# Substitutions in a minibinder against a Streptomyces DksA/TraR-type zinc finger protein

Target sequence: MNDEHAAGPPSDRQRLHDDLTARIETLRRRKDSAEAEIAALWADCALDAVDAGSTRAAVAEARVRADETRGQLERALAARRRLDDGTFGSCVSCGAPIDRERMLAVPHTELCVSCRRDHESRRAPARAAPPGR

Starting binder, 63 residues: ETEEEAMEFLLDVMDDLIDYADSPEEIMRRLRNVVRGKYGGFSAETRARLMRRLRRELRRKLQ

Computed backbone of the complex, before any changes:
Amino acid sequence: MNDEHAAGPPSDRQRLHDDLTARIETLRRRKDSAEAEIAALWADCALDAVDAGSTRAAVAEARVRADETRGQLERALAARRRLDDGTFGSCVSCGAPIDRERMLAVPHTELCVSCRRDHESRRAPARAAPPGR
Amino acid sequence: ETEEEAMEFLLDVMDDLIDYADSPEEIMRRLRNVVRGKYGGFSAETRARLMRRLRRELRRKLQ
């Protein structure tokens, strides 16, 4: 039996907005946790529990993770703004429509498949940073 | 549209999802939604095979 889902399914826009909002809230909690972790690492060092060299290494690792979270949060916020602005669903590079099912699955996507593949092809041979940089 | 063309599209979506989603379980859930939506015209057997292939590929990518 299908469920008794009396209201119709949410529109694509509403579904995307809900998905992005939940993602943003998750990322904000991670950002706050990462900041608290860094603060706790320094507090432990001040109490002579861990030497400053070990603390500096641990903070650097936590900072890398925190920067990744901040980048993800910024992308999710930008995607929600595109939804609100009415520019949702168009490739930012060429203007072509983004496949509906891809967009619903990956709400932050900005590029159609063709443009994403072009960017990856152009990036790999010339722009690749040397390993270990 | 063939099963192989569907796999090509779905693997592109998987690559996007690795950068977005929090867990392999979320990735597979979102891919199932794509398969049910975009490839609802395939038989249930073909859709199940697509999902098994996708899980195998995700495991490989996460190694």

The target was a Streptomyces protein containing a DksA/TraR C4-type zinc finger domain. Its binding site combined a loop around Val106, Pro107 and His108 with helices rich in arginine, including Arg23, Arg102, Arg116 and Arg117. Acidic residues such as Asp19 and Asp99 lay at the edges, and the binder met this surface with its first two helices and the loop between them.

Every structure and outcome here was computed, and no binding was measured. Each mutant was compared with the reference, meaning the best design up to that point. Substitutions always refer to the binder.

## Leu17→Glu

Leu17, in the first helix, rested against the target's Val106. With glutamate there, predicted affinity fell sharply, and the mutant could not be placed reliably on the target. Burying a carboxylate against valine probably cost it its water shell with nothing offered in return.

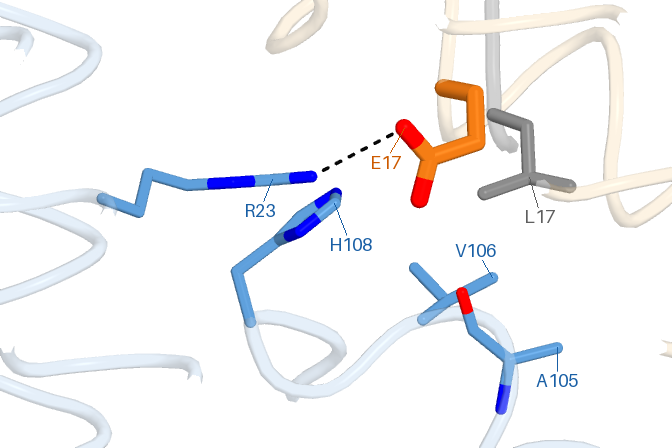
Leu17→Glu near target Ala105 and Val106, with the old side chain in gray, the new one in orange and target residues in blue. Only one of the repeated predictions is pictured each time, with dashes for its possible hydrogen bonds; the text counts only contacts that most of the models share.

## Asp22→Pro

Asp22, in the loop after the first helix, formed salt bridges with target Arg23 and Arg30. Predicted binding was essentially unchanged, so the reference stayed. Proline only grazed Arg23. The lost ion pairs may have been worth little, or a stiffer loop may have compensated.

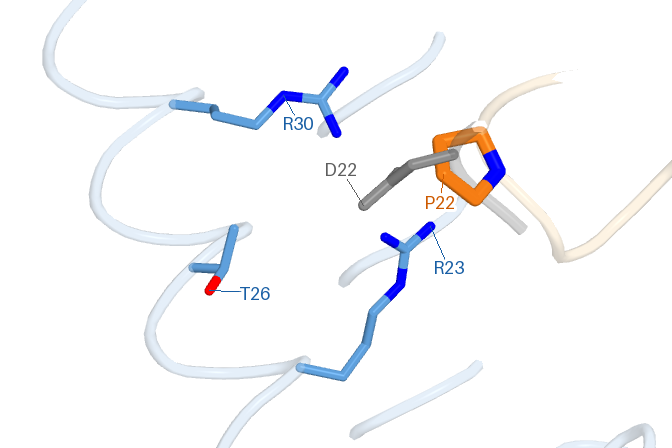
Asp22→Pro with target Arg23, Thr26 and Arg30.

## Phe9→His

Phe9, early in the first helix, lay against target Asp99 and Arg102. The modelled interface deteriorated badly, leaving no dependable binding geometry. Histidine is also aromatic, but it is smaller and more polar, which suggests that this spot needed a broad nonpolar face.

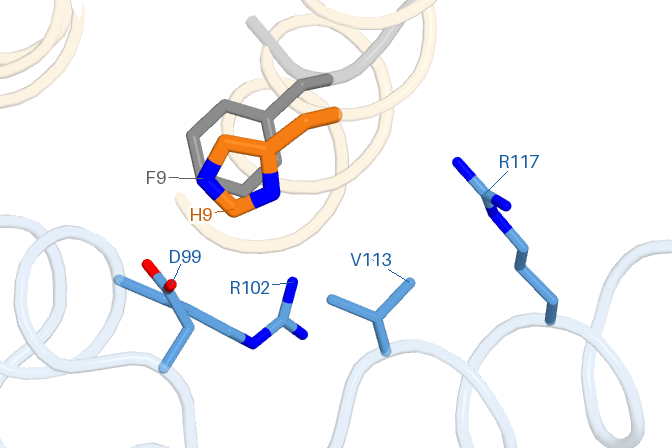
Phe9→His with target Asp99, Arg102, Val113 and Arg117.

## Arg30→Glu

The binder's Arg30, in the second helix, paired with target Asp19 and hydrogen-bonded to the backbone of target Ala105. Reversing its charge was predicted to destabilize the complex severely, and no convincing arrangement emerged. Glutamate would be expected to repel the aspartate and could not donate a hydrogen bond to a backbone carbonyl.

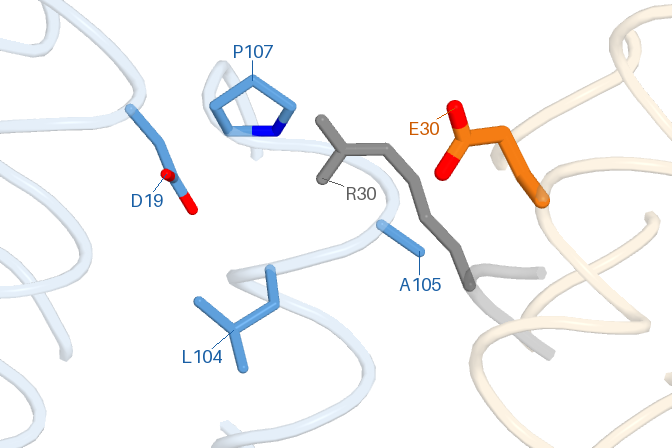
Binder Arg30→Glu with target Asp19, Leu104, Ala105 and Pro107.

## Leu17→Ile

This substitution moved the branch point of the side chain that rested on target Val106. Predicted affinity rose, and the mutant became the reference.

Ile17 covered target Ala105 as well as Val106. Elsewhere, binder Tyr20 gained a hydrogen bond and packing with target Asp19, while Phe9 lost its contact with target Arg102. Branching nearer the backbone probably fitted the small nonpolar patch better and shifted the helix a little.

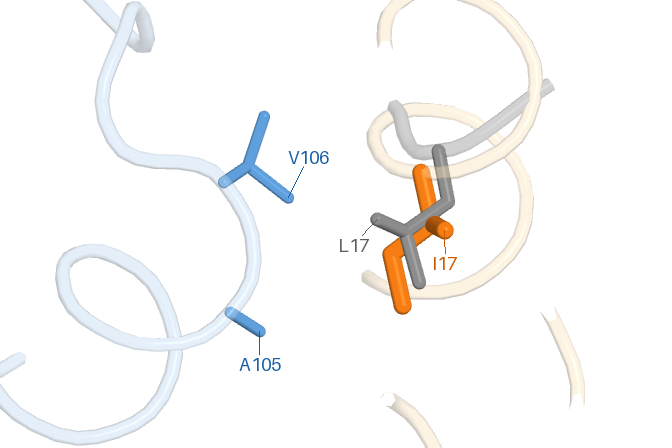
Leu17→Ile with target Ala105 and Val106.

## Asp12→Phe

Asp12, in the first helix, had paired with target Arg117 in the starting design, but in the current reference it only brushed Arg116. The modelled interface improved with phenylalanine, which was carried forward alongside Ile17.

The ring settled against target Val113, Arg116 and Arg117. Arginine has an aliphatic stem and a flat guanidinium group, both of which can lie against an aromatic ring, so a marginal contact was apparently exchanged for useful buried surface.

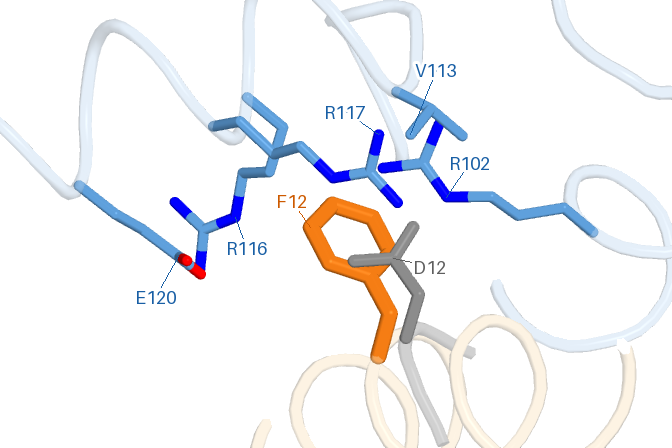
Asp12→Phe with target Val113, Arg116, Arg117 and Glu120.

## Arg30→Gln

Binder Arg30 still linked target Asp19 to the Ala105 backbone when it was replaced by a neutral amide. Predicted binding was greatly reduced, with no trustworthy model of the complex. Since glutamine brings no negative charge, repulsion alone was unlikely to explain the glutamate result. Arginine's own charge and reach seemed to matter.

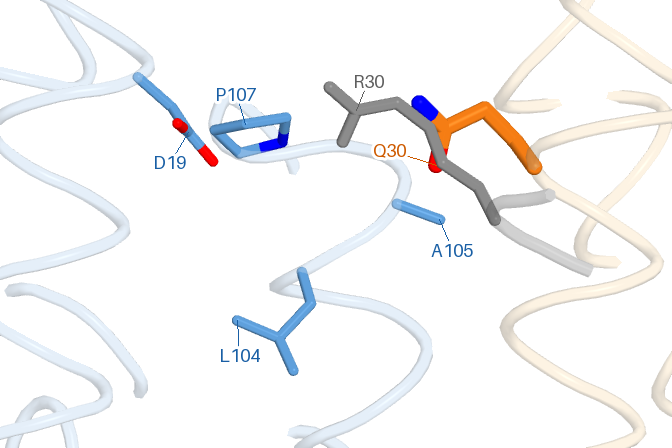
Binder Arg30→Gln with target Asp19, Leu104, Ala105 and Pro107.

## Asp19→Ile

The binder's Asp19, late in the first helix, made only glancing contact with target Gln72 and His108. Isoleucine caused a large fall in predicted affinity. It scarcely reached target Arg75, and binder Tyr20 lost its hydrogen bond to the target's Asp19. A nonpolar group may have suited these polar, positively charged surroundings poorly, although such light contacts did not fully explain the size of the loss.

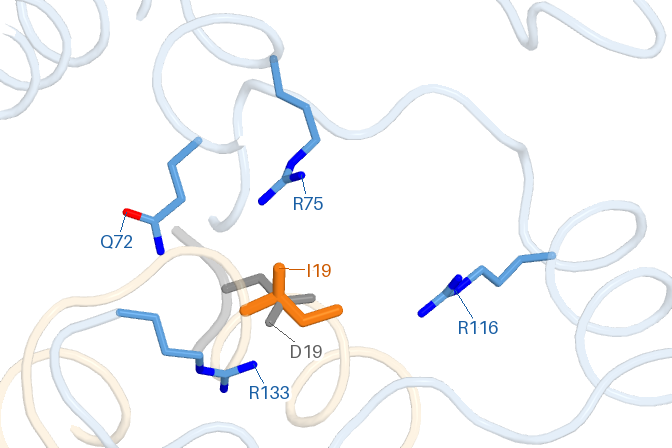
Binder Asp19→Ile with target Gln72, Arg75 and Arg116.

## Asp22→Glu

This substitution lengthened the loop residue that paired with target Arg23 and Arg30. The modelled interface deteriorated. Glu22 kept the salt bridges and added packing against Arg23, so the contacts did not account for the result. Perhaps the loop conformation favored aspartate or proline over a longer, more flexible side chain.

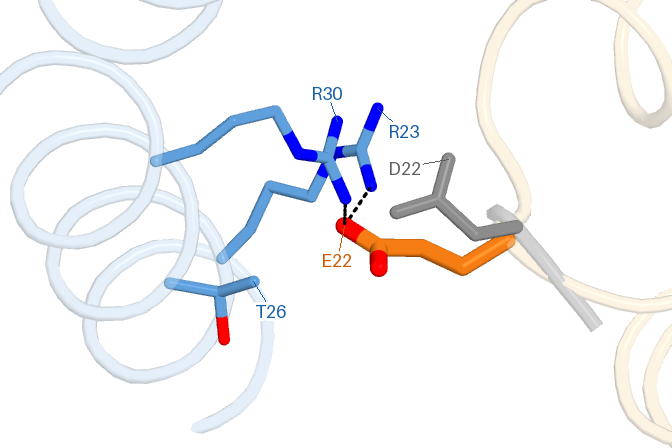
Asp22→Glu with target Arg23, Thr26 and Arg30.

## Tyr20→Phe

Tyr20, at the end of the first helix, sat among target Leu20, Arg23, Val106, Pro107 and His108. It hydrogen-bonded to target Asp19 and, through a backbone interaction, to Arg23. Removing its hydroxyl was predicted to destabilize the complex considerably.

Phe20 kept the backbone hydrogen bond and the packing on Arg23, Pro107 and His108, but lost Asp19, Leu20 and Val106. The hydroxyl probably both supplied a polar anchor and helped seat the ring.

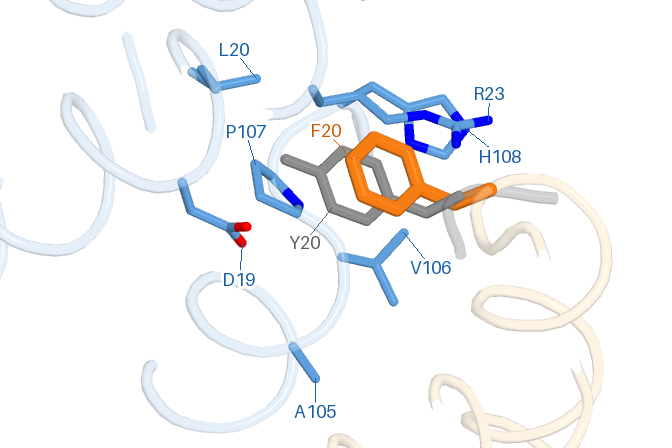
Tyr20→Phe with target Asp19, Leu20, Arg23, Pro107 and His108.

## Arg30→Thr

Here a short hydroxyl-bearing residue replaced the binder arginine that held target Asp19 and the Ala105 backbone. Predicted affinity fell steeply, and the binder's placement became uncertain. Threonine was presumably too short to span those partners and, like glutamate and glutamine, lacked the positive charge.

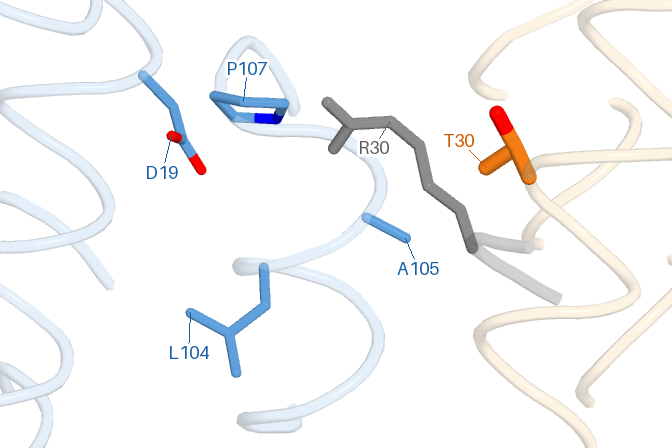
Binder Arg30→Thr with target Asp19, Leu104, Ala105 and Pro107.

## Ile17→Glu

Ile17 covered target Ala105 and Val106 in a reference that now included Phe12. With glutamate, predicted binding was reduced drastically, and no reliable complex was obtained. The added packing at position 12 evidently could not offset a charge on this nonpolar patch.

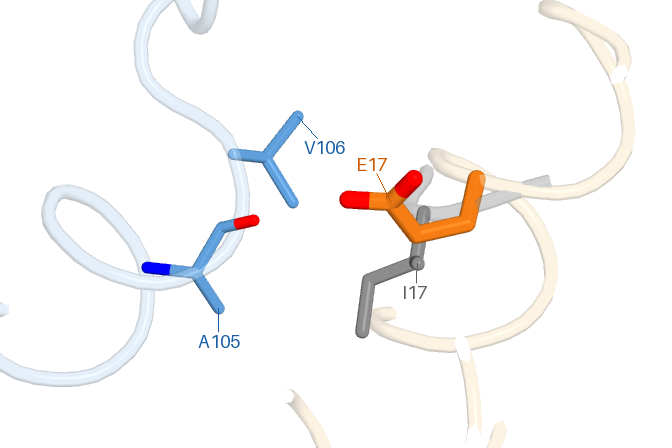
Ile17→Glu, laid onto the reference's pose, with target Ala105 and Val106.

## Phe12→Lys

Phe12 lay across target Val113, Arg116 and Arg117. The modelled interface deteriorated markedly with lysine. The new side chain still touched Val113 but brought its positive charge close to Arg117, so repulsion probably compounded the loss of the ring.

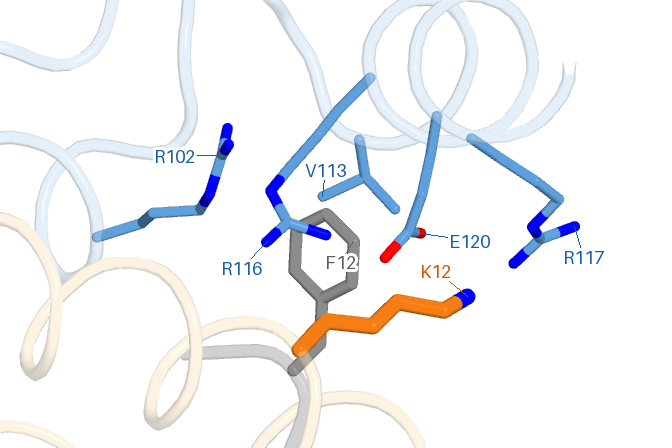
Phe12→Lys with target Val113, Arg116 and Arg117.

## Ile17→Leu

This substitution restored the original residue at the contact with target Ala105 and Val106, while keeping Phe12. Predicted affinity fell. Leucine touched only Val106, and binder Tyr20 lost both its hydrogen bond to target Asp19 and its packing on Val106. Together with the earlier swap in the opposite direction, this suggested that the shape at position 17 influenced how Tyr20 sat a helical turn away.

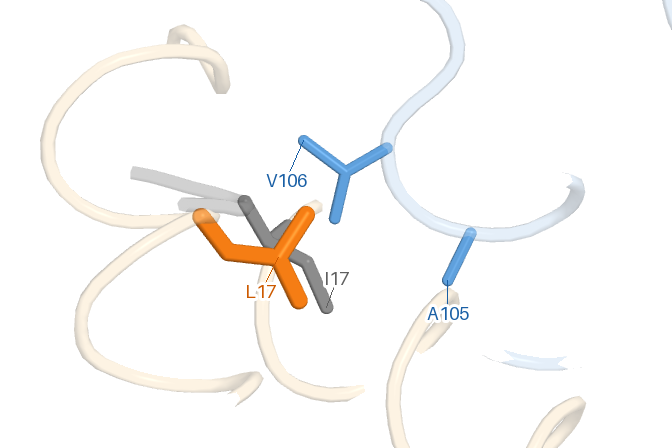
Ile17→Leu with target Ala105 and Val106.

## Lys38→Pro

Lys38, in the second helix, formed a salt bridge with target Asp99 and leaned on Glu101. Proline was predicted to destabilize the complex greatly, and no credible binding mode remained. It removed the charge and, lacking a backbone NH, may also have distorted the helix. This mutant could not separate those effects.

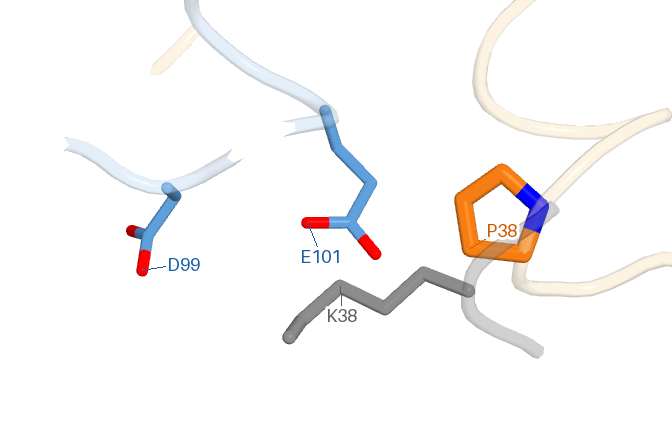
Lys38→Pro with target Asp99 and Glu101.

## Phe12→Glu

An acid now replaced the ring that rested on target Val113, Arg116 and Arg117. Predicted binding was reduced, though less than with lysine. Glu12 formed salt bridges with Arg116 and Arg117 but gave up the Val113 contact. Negative charge therefore seemed better tolerated than positive, while aromatic packing surpassed both, perhaps because exposed ion pairs must compete with water.

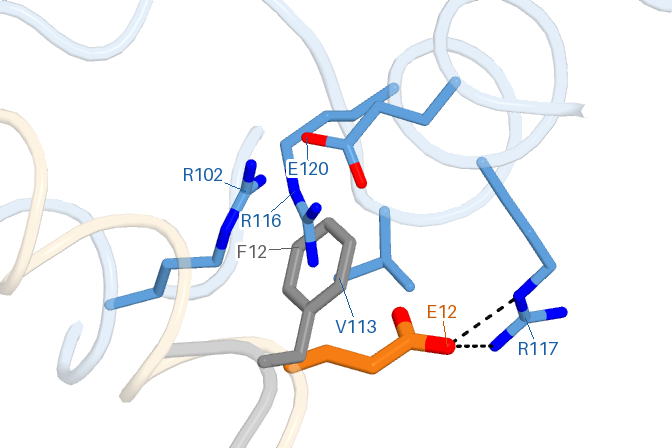
Phe12→Glu with target Val113, Arg116 and Arg117.

## Asp19→Glu

Binder Asp19, in light contact with target Gln72 and His108, was extended by a methylene. Predicted affinity stayed about level, and aspartate was retained. Glu19 reached target Arg116 and formed a salt bridge, with no evident net benefit. Set beside the isoleucine result, this suggested that acidic or polar character mattered more here than length.

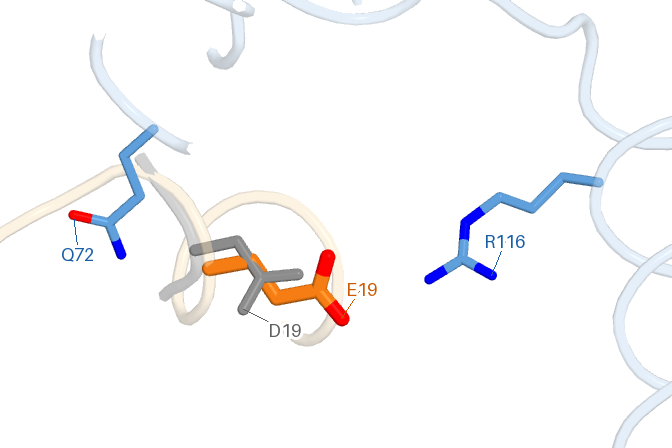
Binder Asp19→Glu with target Gln72 and Arg116.

## Val13→Thr

Val13, in the middle of the first helix, sat against target Arg102. Threonine was predicted to stabilize the complex, and it joined Ile17 and Phe12 in the reference.

Thr13 hydrogen-bonded to Arg102. Binder Phe12 gained packing on target Glu120, binder Asp19 a hydrogen bond to target His108, and Lys38 packing on target Asp99, while Tyr20 lost touch with target Val106. Threonine is nearly the same shape as valine, so it probably gave the arginine a polar partner without crowding it.

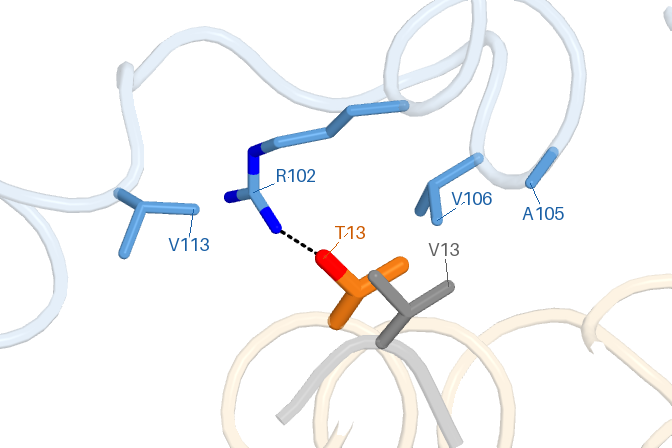
Val13→Thr with target Arg102, Ala105, Val106 and Val113.

## Tyr20→Met

Tyr20 hydrogen-bonded to both the side chain and backbone of target Asp19, and nestled against that residue, Leu20, Arg23, Pro107 and His108. With methionine, the modelled interface deteriorated substantially.

Met20 kept the backbone hydrogen bond with Arg23 but packed only on Pro107 and His108. The binder's Asp19 also lost its hydrogen bond to target His108. As with phenylalanine, nonpolar bulk apparently could not replace a ring tipped with a hydroxyl.

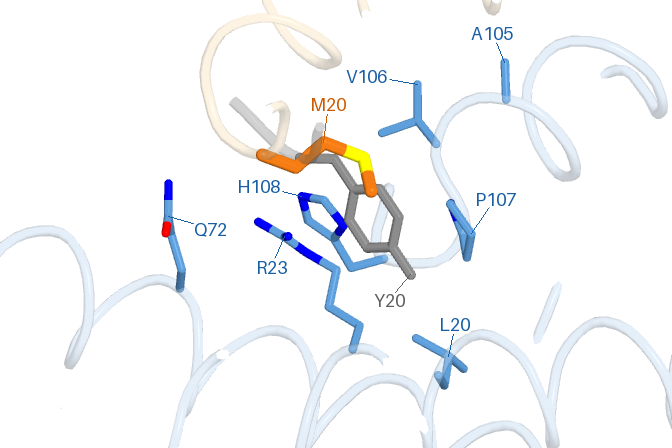
Tyr20→Met with target Asp19, Leu20, Arg23, Pro107 and His108.

## The final design

The best design carried Asp12→Phe, Val13→Thr and Leu17→Ile. Its predicted binding was greatly improved over the start, and its interface was modelled with confidence.

Final sequence: ETEEEAMEFLLFTMDDIIDYADSPEEIMRRLRNVVRGKYGGFSAETRARLMRRLRRELRRKLQ

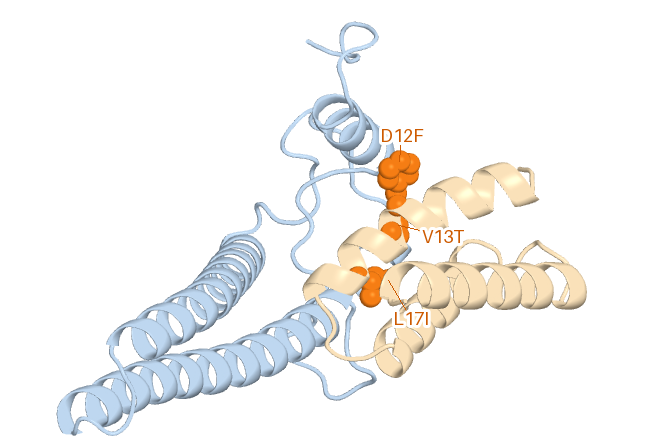
The whole final complex, with the target in pale blue, the binder in pale orange and the side chains that differ from the start as orange spheres.

## What this target wants from a binder

Along the first helix, the predictions favored phenylalanine at position 9, against target Asp99, Arg102 and Val113, and at position 12, across Val113, Arg116 and Arg117. They preferred threonine at 13 to hydrogen-bond with Arg102, isoleucine at 17 to cover Ala105 and Val106, and tyrosine at 20 to pack by Pro107 and His108 while bonding to target Asp19. Either acid suited binder position 19, and aspartate or proline suited 22.

In the second helix, they favored arginine at 30, bridging target Asp19 and the Ala105 backbone, and lysine over proline at 38, beside target Asp99. Binder Glu8 and Asp16 paired with target arginines and Val34 touched target Glu101, but these positions were never varied.

The largest predicted losses came from histidine at 9, positive charge at 12, an acid at 17, isoleucine at 19, proline at 38, and every replacement tried for binder Tyr20 or Arg30. Salt bridges alone were a poor guide, since glutamate formed them at 12, 19 and 22 without raising predicted affinity. The models favored close packing and well-placed hydrogen bonds on this arginine-rich surface.